The starting design is a nanobody of 119 residues, modelled against a helical surface of tubulin-specific chaperone A from Morchella (the sequence may be a single domain). Every structure and binding outcome here comes from computation, with nothing measured.

Target sequence: MLFRLTARSLLTPRAPPTRTLASTSFSGRNPVDIKVDEISEQYAIAKDELEIAVEETEKRSIYAADDRATVREELEKLENLYRDSVSTLPAEQGEEIRRRVEQRIREFRNAVQELNKADLED

Starting nanobody, numbered sequentially along the chain: QVQLVESGGGLVQAGGSLRLSCAASGSTFYILLLGWYRQAPGKQRELVATIIILSEIKYADSVKGRFTISRDNAKNTVYLQMNSLKPEDTAVYYCRHLVSSSSSVGDYWGQGTQVTVSS

Predicted complex (target, then binder):
């Protein structure tokens, strides 16, 4: 059985100076992993909406323009979450977030921009 | 403009395999959706398999487990590997690309390639 952080902070020979019980007990995850998980969850939501919008655009559905607009809204949420996550943490941790997710977000943004060209056909 | 050239069709006995290819050429474009559709005599054209933007793959229920769609981005080519073929798979197979270029979205189809599965 691993040591509990609360009990271990008193028993650990080199008790962590500022170890937080919630952080270690919660999964041993650092703040970067938590933020990347939040970003990834919003990415999955946005990607599902993008797939719907592409299908509706392919069908020339009367709903296609609305679905494309929904994707833009989900992208905005994703961009805001990413920006806020990077700015809330110390620079080194923000840079690690950027390294882990920025390319995925850039590719998604580009895909949305390309899909939006269908608006010019209406 | 985008041109699609299909190949790989032909006559095969039931239980056999074929691999269809669809090569895309033309100016710079971004692929929103690509895939394979088929039309049997007297039937409506139906979806067989698609790759949707950012790599989501969908199959018709009738081909799941037997057909595999894939792509080679370096060659701008999409493939349909068809295994365990049945007489019911006999159809003209069409490649489709929904693409974005310049300031518009275009919907392109290949000429079709015949697949005939004999019992």
């Amino acid at each position: 059985m691993l040591f509990r952080l609360t009990a271990r902070s008193l028993l650990t020979p080199r008790a962590p100076p500022t170890r937080t019980l919630a952080s270690t007990s919660f999964s041993g995850r650092n703040p970067v992993d938590i933020k990347v998980d939040e970003i990834s969850e919003q990415y999955a939501i946005a990607k599902d909406e993008l797939e719907i919008a592409v299908e509706e655009t392919e069908k020339r559905s009367i709903y296609a323009a609305d679905d494309r607009a929904t994707v833009r809204e989900e992208l905005e949420k994703l961009e805001n979450l990413y920006r806020d996550s990077v700015s809330t943490l110390p620079a080194e941790q923000g840079e690690e977030i950027r390294r882990r997710v920025e390319q995925r977000i850039r590719e998604f943004r580009n895909a949305v921009q390309e899909l939006n060209k269908a608006d010019l056909e209406d | 403009q985008v041109q699609l050239v299909e190949s790989g069709g032909g006559l095969v006995q039931a239980g056999g395999s074929l691999r269809l290819s669809c090569a895309a050429s033309g100016s710079t474009f971004y692929i929103l959706l690509l895939g394979w559709y088929r039309q049997a005599p007297g039937k409506q054209r139906e979806l067989v398999a698609t790759i949707i933007i950012l790599s989501e793959i969908k199959y018709a229920d009738s081909v799941k487990g037997r057909f595999t769609i894939s792509r080679d981005n370096a060659k701008n080519t999409v493939y349909l590997q068809m295994n365990s073929l049945k007489p019911e798979d006999t159809a003209v197979y069409y490649c489709r690309h929904l693409v974005s270029s310049s300031s518009s979205v275009g919907d392109y189809w290949g000429q079709g390639t015949q697949v005939t599965v004999s019992s």

The nanobody spans two stretches of the target. Its CDR2 lies along the first, around Lys47 to Glu55 of the target, while CDR1 and CDR3 reach both the target's Glu58 and the second stretch, around Ala111 to Glu121. The site mixes many glutamates with nonpolar patches. Each candidate is compared with the working design, the best so far, and all mutations are in the binder.

What happens with Lys58 to Val and Arg96 to Val? Lys58, in CDR2, forms a salt bridge with the target's Glu55. Arg96, in CDR3, lies against the target's Glu58 and forms a salt bridge with it.

Result: Computed binding goes down, and no reliable pose emerges. Valine is short and uncharged, so the glutamates probably lose their partners, though the two mutations cannot be judged separately.

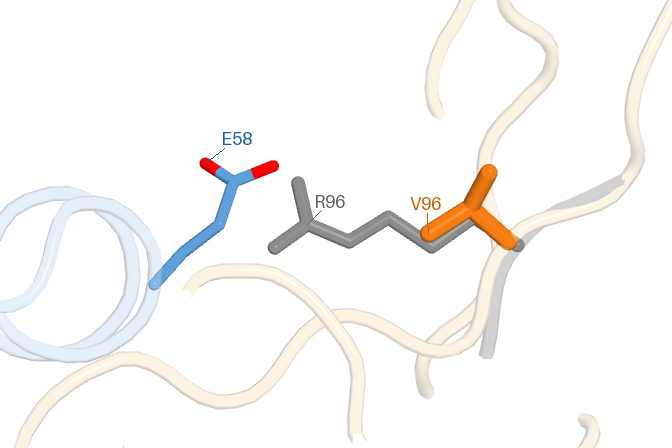
Arg96 to Val on the earlier pose beside the target's Glu58, with the old side chain gray, the new one orange and target residues blue. Throughout, dashed lines are the polar contacts of just the one model drawn; the text counts only contacts that most of the models share.

How about Ile52 to Phe with Arg96 to Lys? Ile52, in CDR2, rests on the target's Glu51, Val54 and Glu55, and Arg96 pairs with the target's Glu58.

Result: The pair sends computed binding down. The nanobody docks differently, with Phe52 on the target's Glu114, Leu115 and Lys117, and Lys96 without a lasting contact. The ring may be too bulky for the original spot, or lysine may replace arginine poorly despite its matching charge.

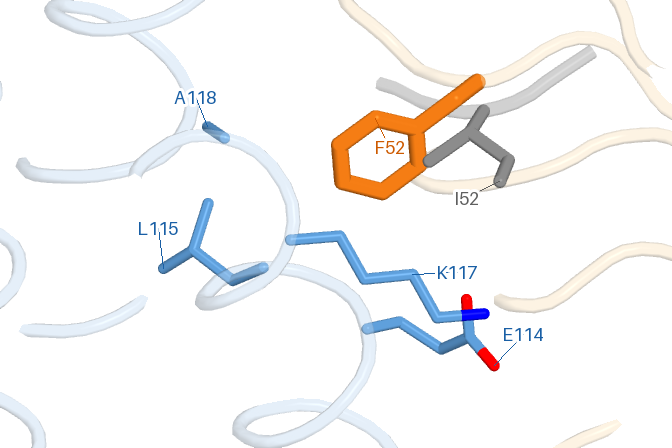
Ile52 to Phe, with the old binder laid onto the new pose, near the target's Glu114, Leu115, Lys117 and Ala118.

What does Ser102 to Trp do? This CDR3 serine makes a backbone hydrogen bond to the target's Lys117.

Result: Computed binding goes down sharply, and the complex cannot be placed with confidence. A backbone bond depends on the loop's path, which so large a side chain may disturb.

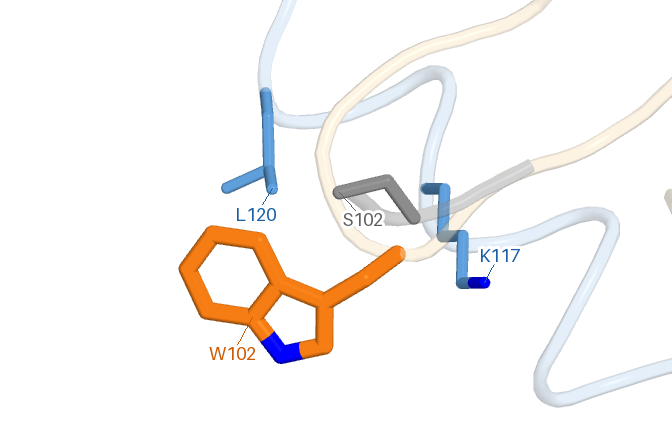
Ser102 to Trp on the earlier pose, near the target's Lys117 and Leu120.

And Ser100 to Arg? Ser100, in CDR3, sits against the target's Glu114 and hydrogen-bonds to both its side chain and its backbone.

Result: There is a large fall in computed binding, with no dependable pose. Arginine could in principle pair with the glutamate, but this close-fitting position probably lacks room for it.

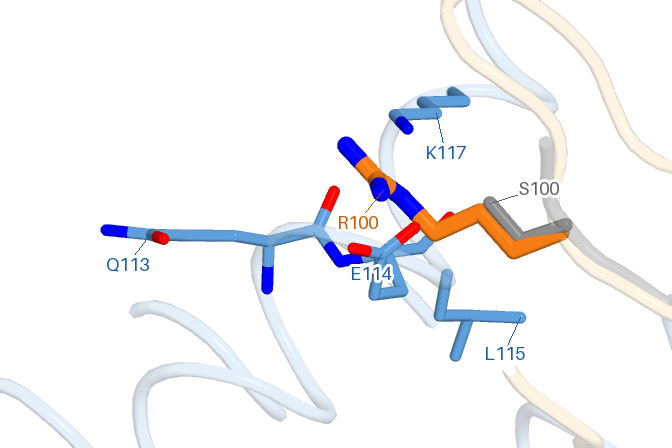
Ser100 to Arg on the earlier pose, near the target's Gln113, Glu114, Leu115 and Lys117.

What follows from Ser104 to Thr and Val105 to Arg, both in CDR3? Ser104 grazes the target's Lys117 and Glu121. Val105 rests on the target's Lys117 and Ala118 and makes a backbone hydrogen bond to its Glu121.

Result: Computed binding goes far down, leaving the pose uncertain. Arginine would replace a compact nonpolar contact with a long positive chain beside a lysine, although the threonine may share the blame.

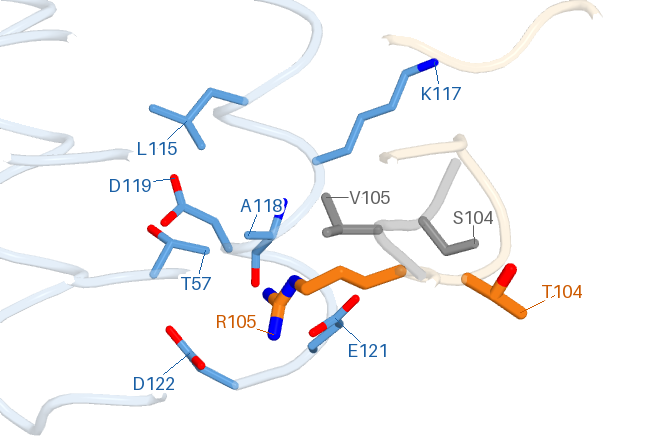
Val105 to Arg and Ser104 to Thr on the earlier pose, with target residues including Lys117, Ala118 and Glu121.

What about Ser104 to Lys alone? The serine has only that light contact with the target's Lys117 and Glu121.

Result: Down goes computed binding, by a wide margin, and no convincing pose is found. Any attraction to the glutamate may be outweighed by the nearby target lysine, or the loop may need a small residue here.

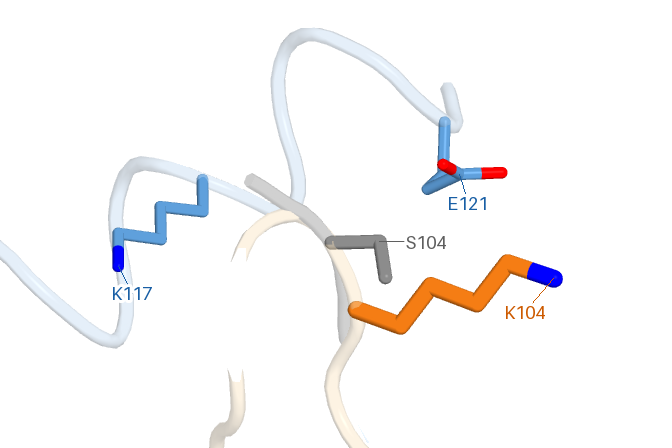
Ser104 to Lys, near the target's Lys117 and Glu121.

How does Thr28 to Asn fare? Thr28, in CDR1, has no consistent contact with the target.

Result: Computed binding goes up, and this candidate becomes the working design. Asn28 also stays clear of the target, so the contacts do not explain the gain. An effect on the shape of CDR1 is one possibility.

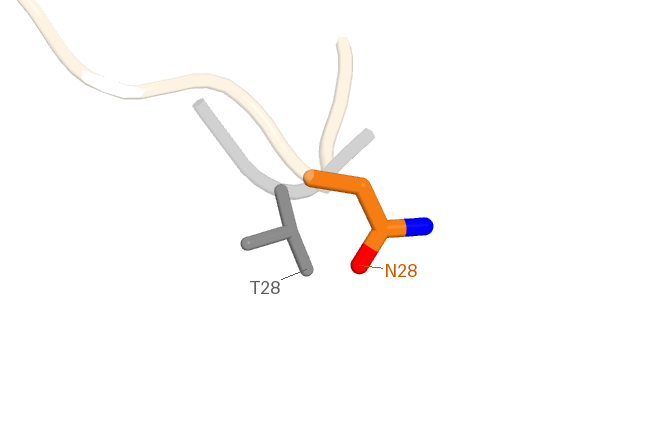
Thr28 to Asn, with no target residue near enough to draw.

What comes of Ile53 to Leu with Asp107 to Asn? In the working design, Ile53 of CDR2 just brushes the target's Leu50, and Asp107 of CDR3 lightly touches the target's Glu58 and Arg60.

Result: Computed binding goes down steeply, with no trustworthy pose. Such faint contacts explain little. Leucine branches farther from the backbone than isoleucine and asparagine removes a charge, so either could alter how a loop sits.

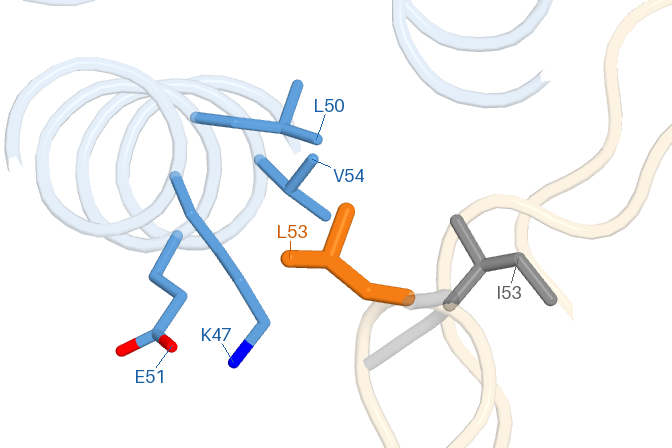
Ile53 to Leu on the earlier pose, near the target's Lys47, Leu50, Glu51 and Val54.

What is the effect of Ser100 to Ala? The serine still lies against the target's Glu114 and hydrogen-bonds to it.

Result: Computed binding goes a long way down, and the pose is unresolved. Alanine lacks the hydroxyl, which suggests that this version of the interface relies on the hydrogen bond.

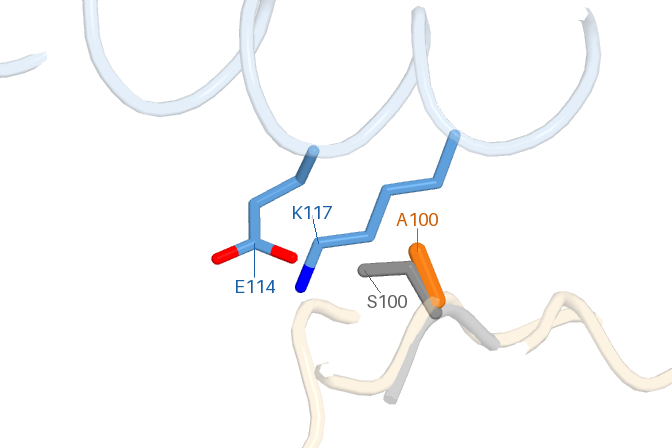
Ser100 to Ala on the earlier pose, near the target's Glu114 and Lys117.

Now what if Ser102 to Trp is combined with Ser104 to Met? Ser102 has its backbone bond to the target's Lys117, and Ser104 now rests on the target's Glu121.

Result: Together they take computed binding down. The loop moves to a different patch, where Trp102 skims the target's Lys47 and Glu51 and Met104 meets its Tyr43. The binder's Ser101 loses a backbone bond to the target's Lys117, and the binder's Leu54 leaves the target's Ala111. The larger side chains apparently find a poorer resting place.

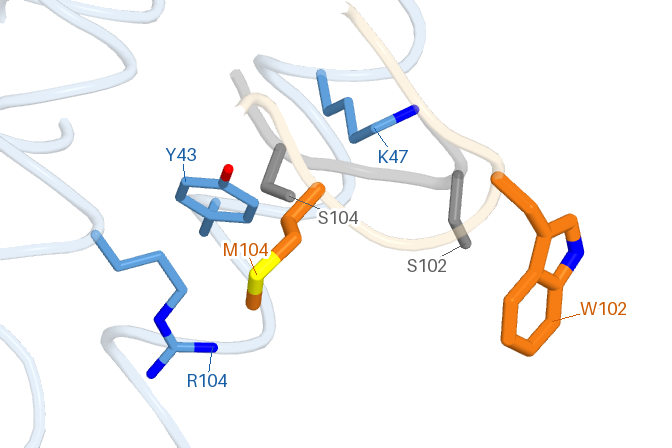
Ser104 to Met and Ser102 to Trp, with the old binder laid onto the new pose, near the target's Tyr43, Lys47 and Arg104.

Where does Leu98 to Thr lead? Leu98, in CDR3, lies against the target's Glu58.

Result: A heavy drop in computed binding follows, without a credible pose. Glutamate has a nonpolar stem beneath its charged tip, and the shorter, more polar threonine probably covers it less well.

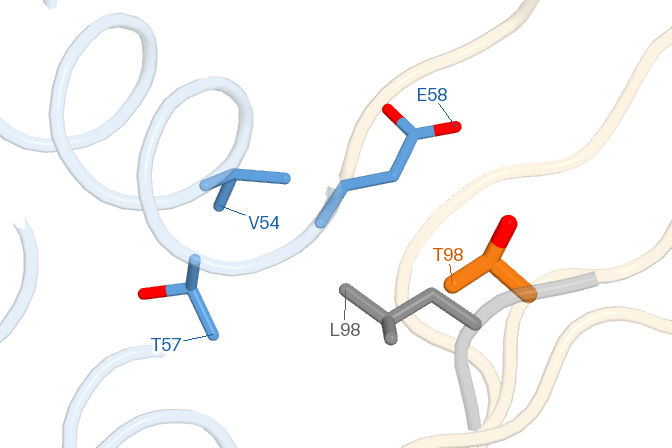
Leu98 to Thr, near the target's Val54, Thr57 and Glu58.

What should we expect from Ser55 to Arg and Asp107 to Glu? Ser55, in CDR2, hydrogen-bonds to the target's Glu51, while Asp107 sits at the fringe of the target's Glu58 and Arg60.

Result: Computed binding goes down greatly, and no pose can be trusted. Arginine may crowd the contact or be repelled by the target's Lys47, and the longer Glu107 may bring negative charge nearer the target's Glu58. Neither effect is isolated.

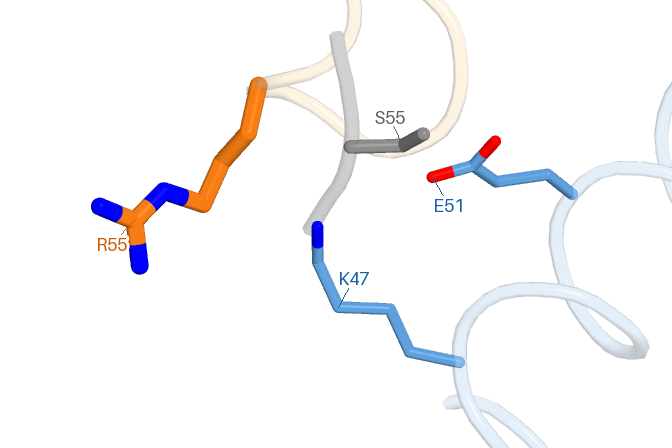
Ser55 to Arg on the earlier pose, near the target's Lys47 and Glu51.

How do Ile53 to Val and Leu98 to Phe play out? Ile53 makes only marginal contact with the target's Leu50, and Leu98 covers the target's Glu58.

Result: Computed binding goes up sharply, and both mutations join Asn28 in the working design. Val53 settles on the target's Ala111, and Phe98 spreads across its Thr57 and Glu58. Meanwhile the binder's Leu32 leaves the target's Glu114, and Arg96 gives up a hydrogen bond to the backbone of the target's Glu58. A broader ring and a trimmer branched residue may seat the nanobody better, but the credit belongs to the pair.

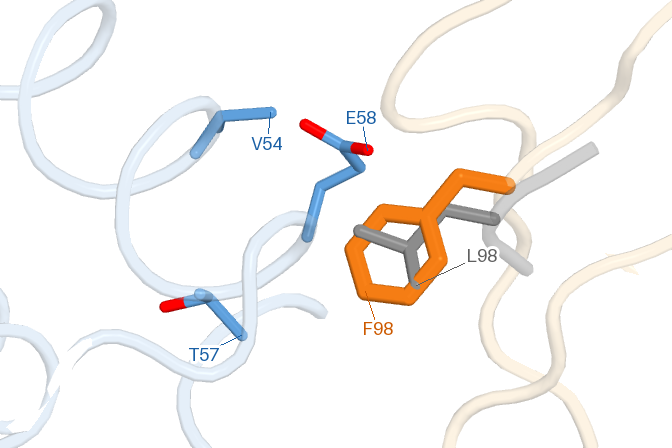
Leu98 to Phe, near the target's Val54, Thr57 and Glu58.

What about Leu33 to Ser? This CDR1 leucine rests on the target's Val54 and Glu58.

Result: Computed binding goes down by a large amount, and the docking becomes unreliable. A small polar side chain probably leaves a gap over the valine and the glutamate's stem.

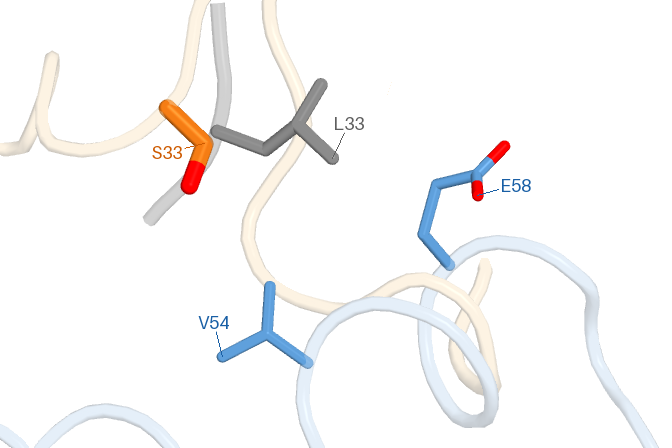
Leu33 to Ser, near the target's Val54 and Glu58.

What does Ser100 to Ala do in the present working design? As before, the serine touches the target's Glu114 and hydrogen-bonds to it.

Result: This time computed binding goes up, and Ala100 is kept. It stays against the target's Glu114 without the hydrogen bond. The same mutation cost a great deal before Val53 and Phe98 arrived, so that pair may hold the pose well enough for a small nonpolar contact to serve here. A mutation's effect can depend on the rest of the design.

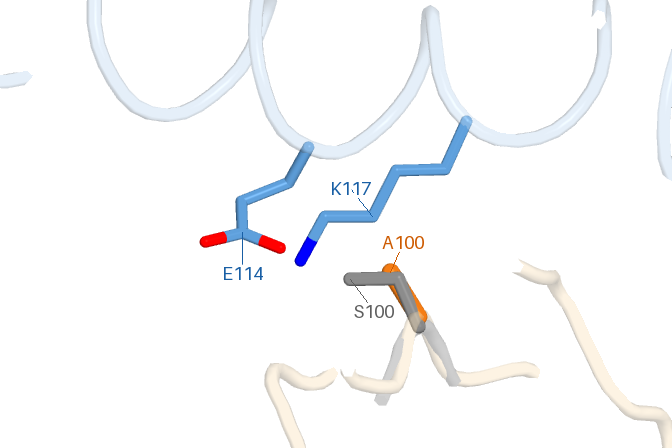
Ser100 to Ala, near the target's Glu114 and Lys117.

And Ser103 to Asn? Ser103, in CDR3, makes glancing contact with the target's Lys117 and Leu120.

Result: Computed binding holds about level, and the working design keeps its serine. Asn103 touches the same residues just as lightly, which suggests a position with room to spare and little to contribute.

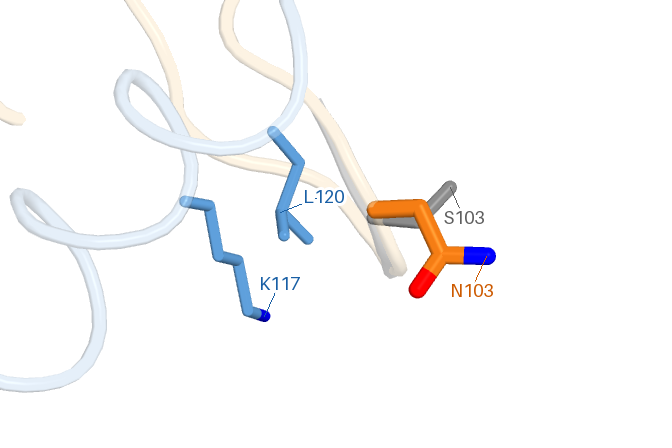
Ser103 to Asn, near the target's Lys117 and Leu120.

What happens with Glu56 to Thr and Gly106 to Ser? In the working design, neither Glu56 in CDR2 nor Gly106 in CDR3 keeps a steady hold on the target.

Result: Computed binding is essentially unchanged, and neither mutation is carried forward. Thr56 brushes the target's Lys47 and Glu51, while Ser106 makes no lasting contact. The binder's Leu54 trades the target's Lys47 for its Glu107, and these small shifts seem to balance out.

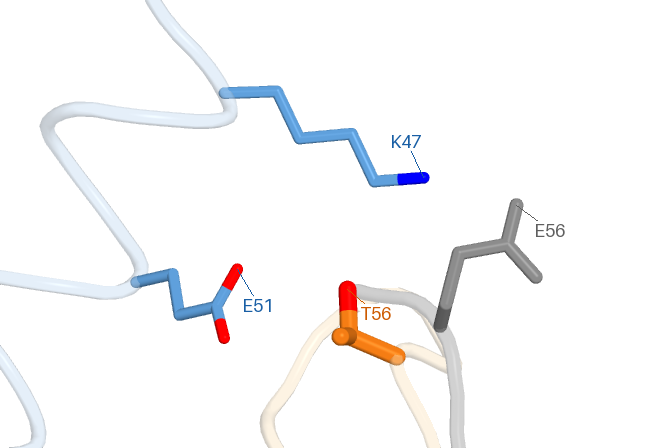
Glu56 to Thr, near the target's Lys47 and Glu51.

The best design overall carries Thr28 to Asn, Ile53 to Val, Leu98 to Phe and Ser100 to Ala. Its computed binding is far above that of the start, and its interface is predicted with confidence.

Final sequence: QVQLVESGGGLVQAGGSLRLSCAASGSNFYILLLGWYRQAPGKQRELVATIIVLSEIKYADSVKGRFTISRDNAKNTVYLQMNSLKPEDTAVYYCRHFVASSSSVGDYWGQGTQVTVSS

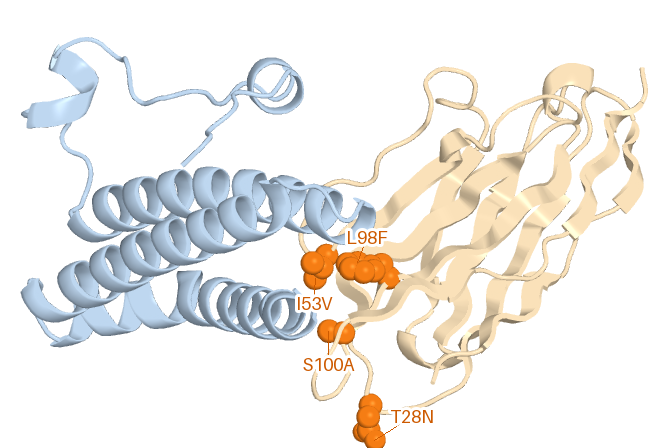
The final complex, with the target pale blue, the binder pale orange and the side chains that differ from the start as orange spheres.

So what does this target want? The predictions favor nonpolar cover over its Val54, Thr57 and Glu58, supplied by the binder's Leu33, Ile52 and Phe98, with the last gained alongside a compact Val53 on the target's Ala111. The binder's Tyr30, Leu32 and Leu54 extend that cover in the model, though they were never varied. The predictions also favor keeping the binder's Lys58, paired with the target's Glu51 and Glu55, and Arg96, paired with the target's Glu58.

Along the target's Glu114 to Glu121, they favor small CDR3 side chains and backbone hydrogen bonds: Ser101 and Ser102 to the target's Lys117, and Val105 to its Glu121. Binder position 100 does best with alanine once Val53 and Phe98 are present, and with serine before that. Asn28 helps for reasons the contacts leave open, while positions 56, 103 and 106 tolerate the modest changes tried.

The predictions argue against small polar residues at binder positions 33 and 98, and against bulk at 100, 102 and 104. Adding positive charge simply because the surface is rich in glutamate is also disfavored, since computed binding goes down in every candidate that introduces an arginine or lysine.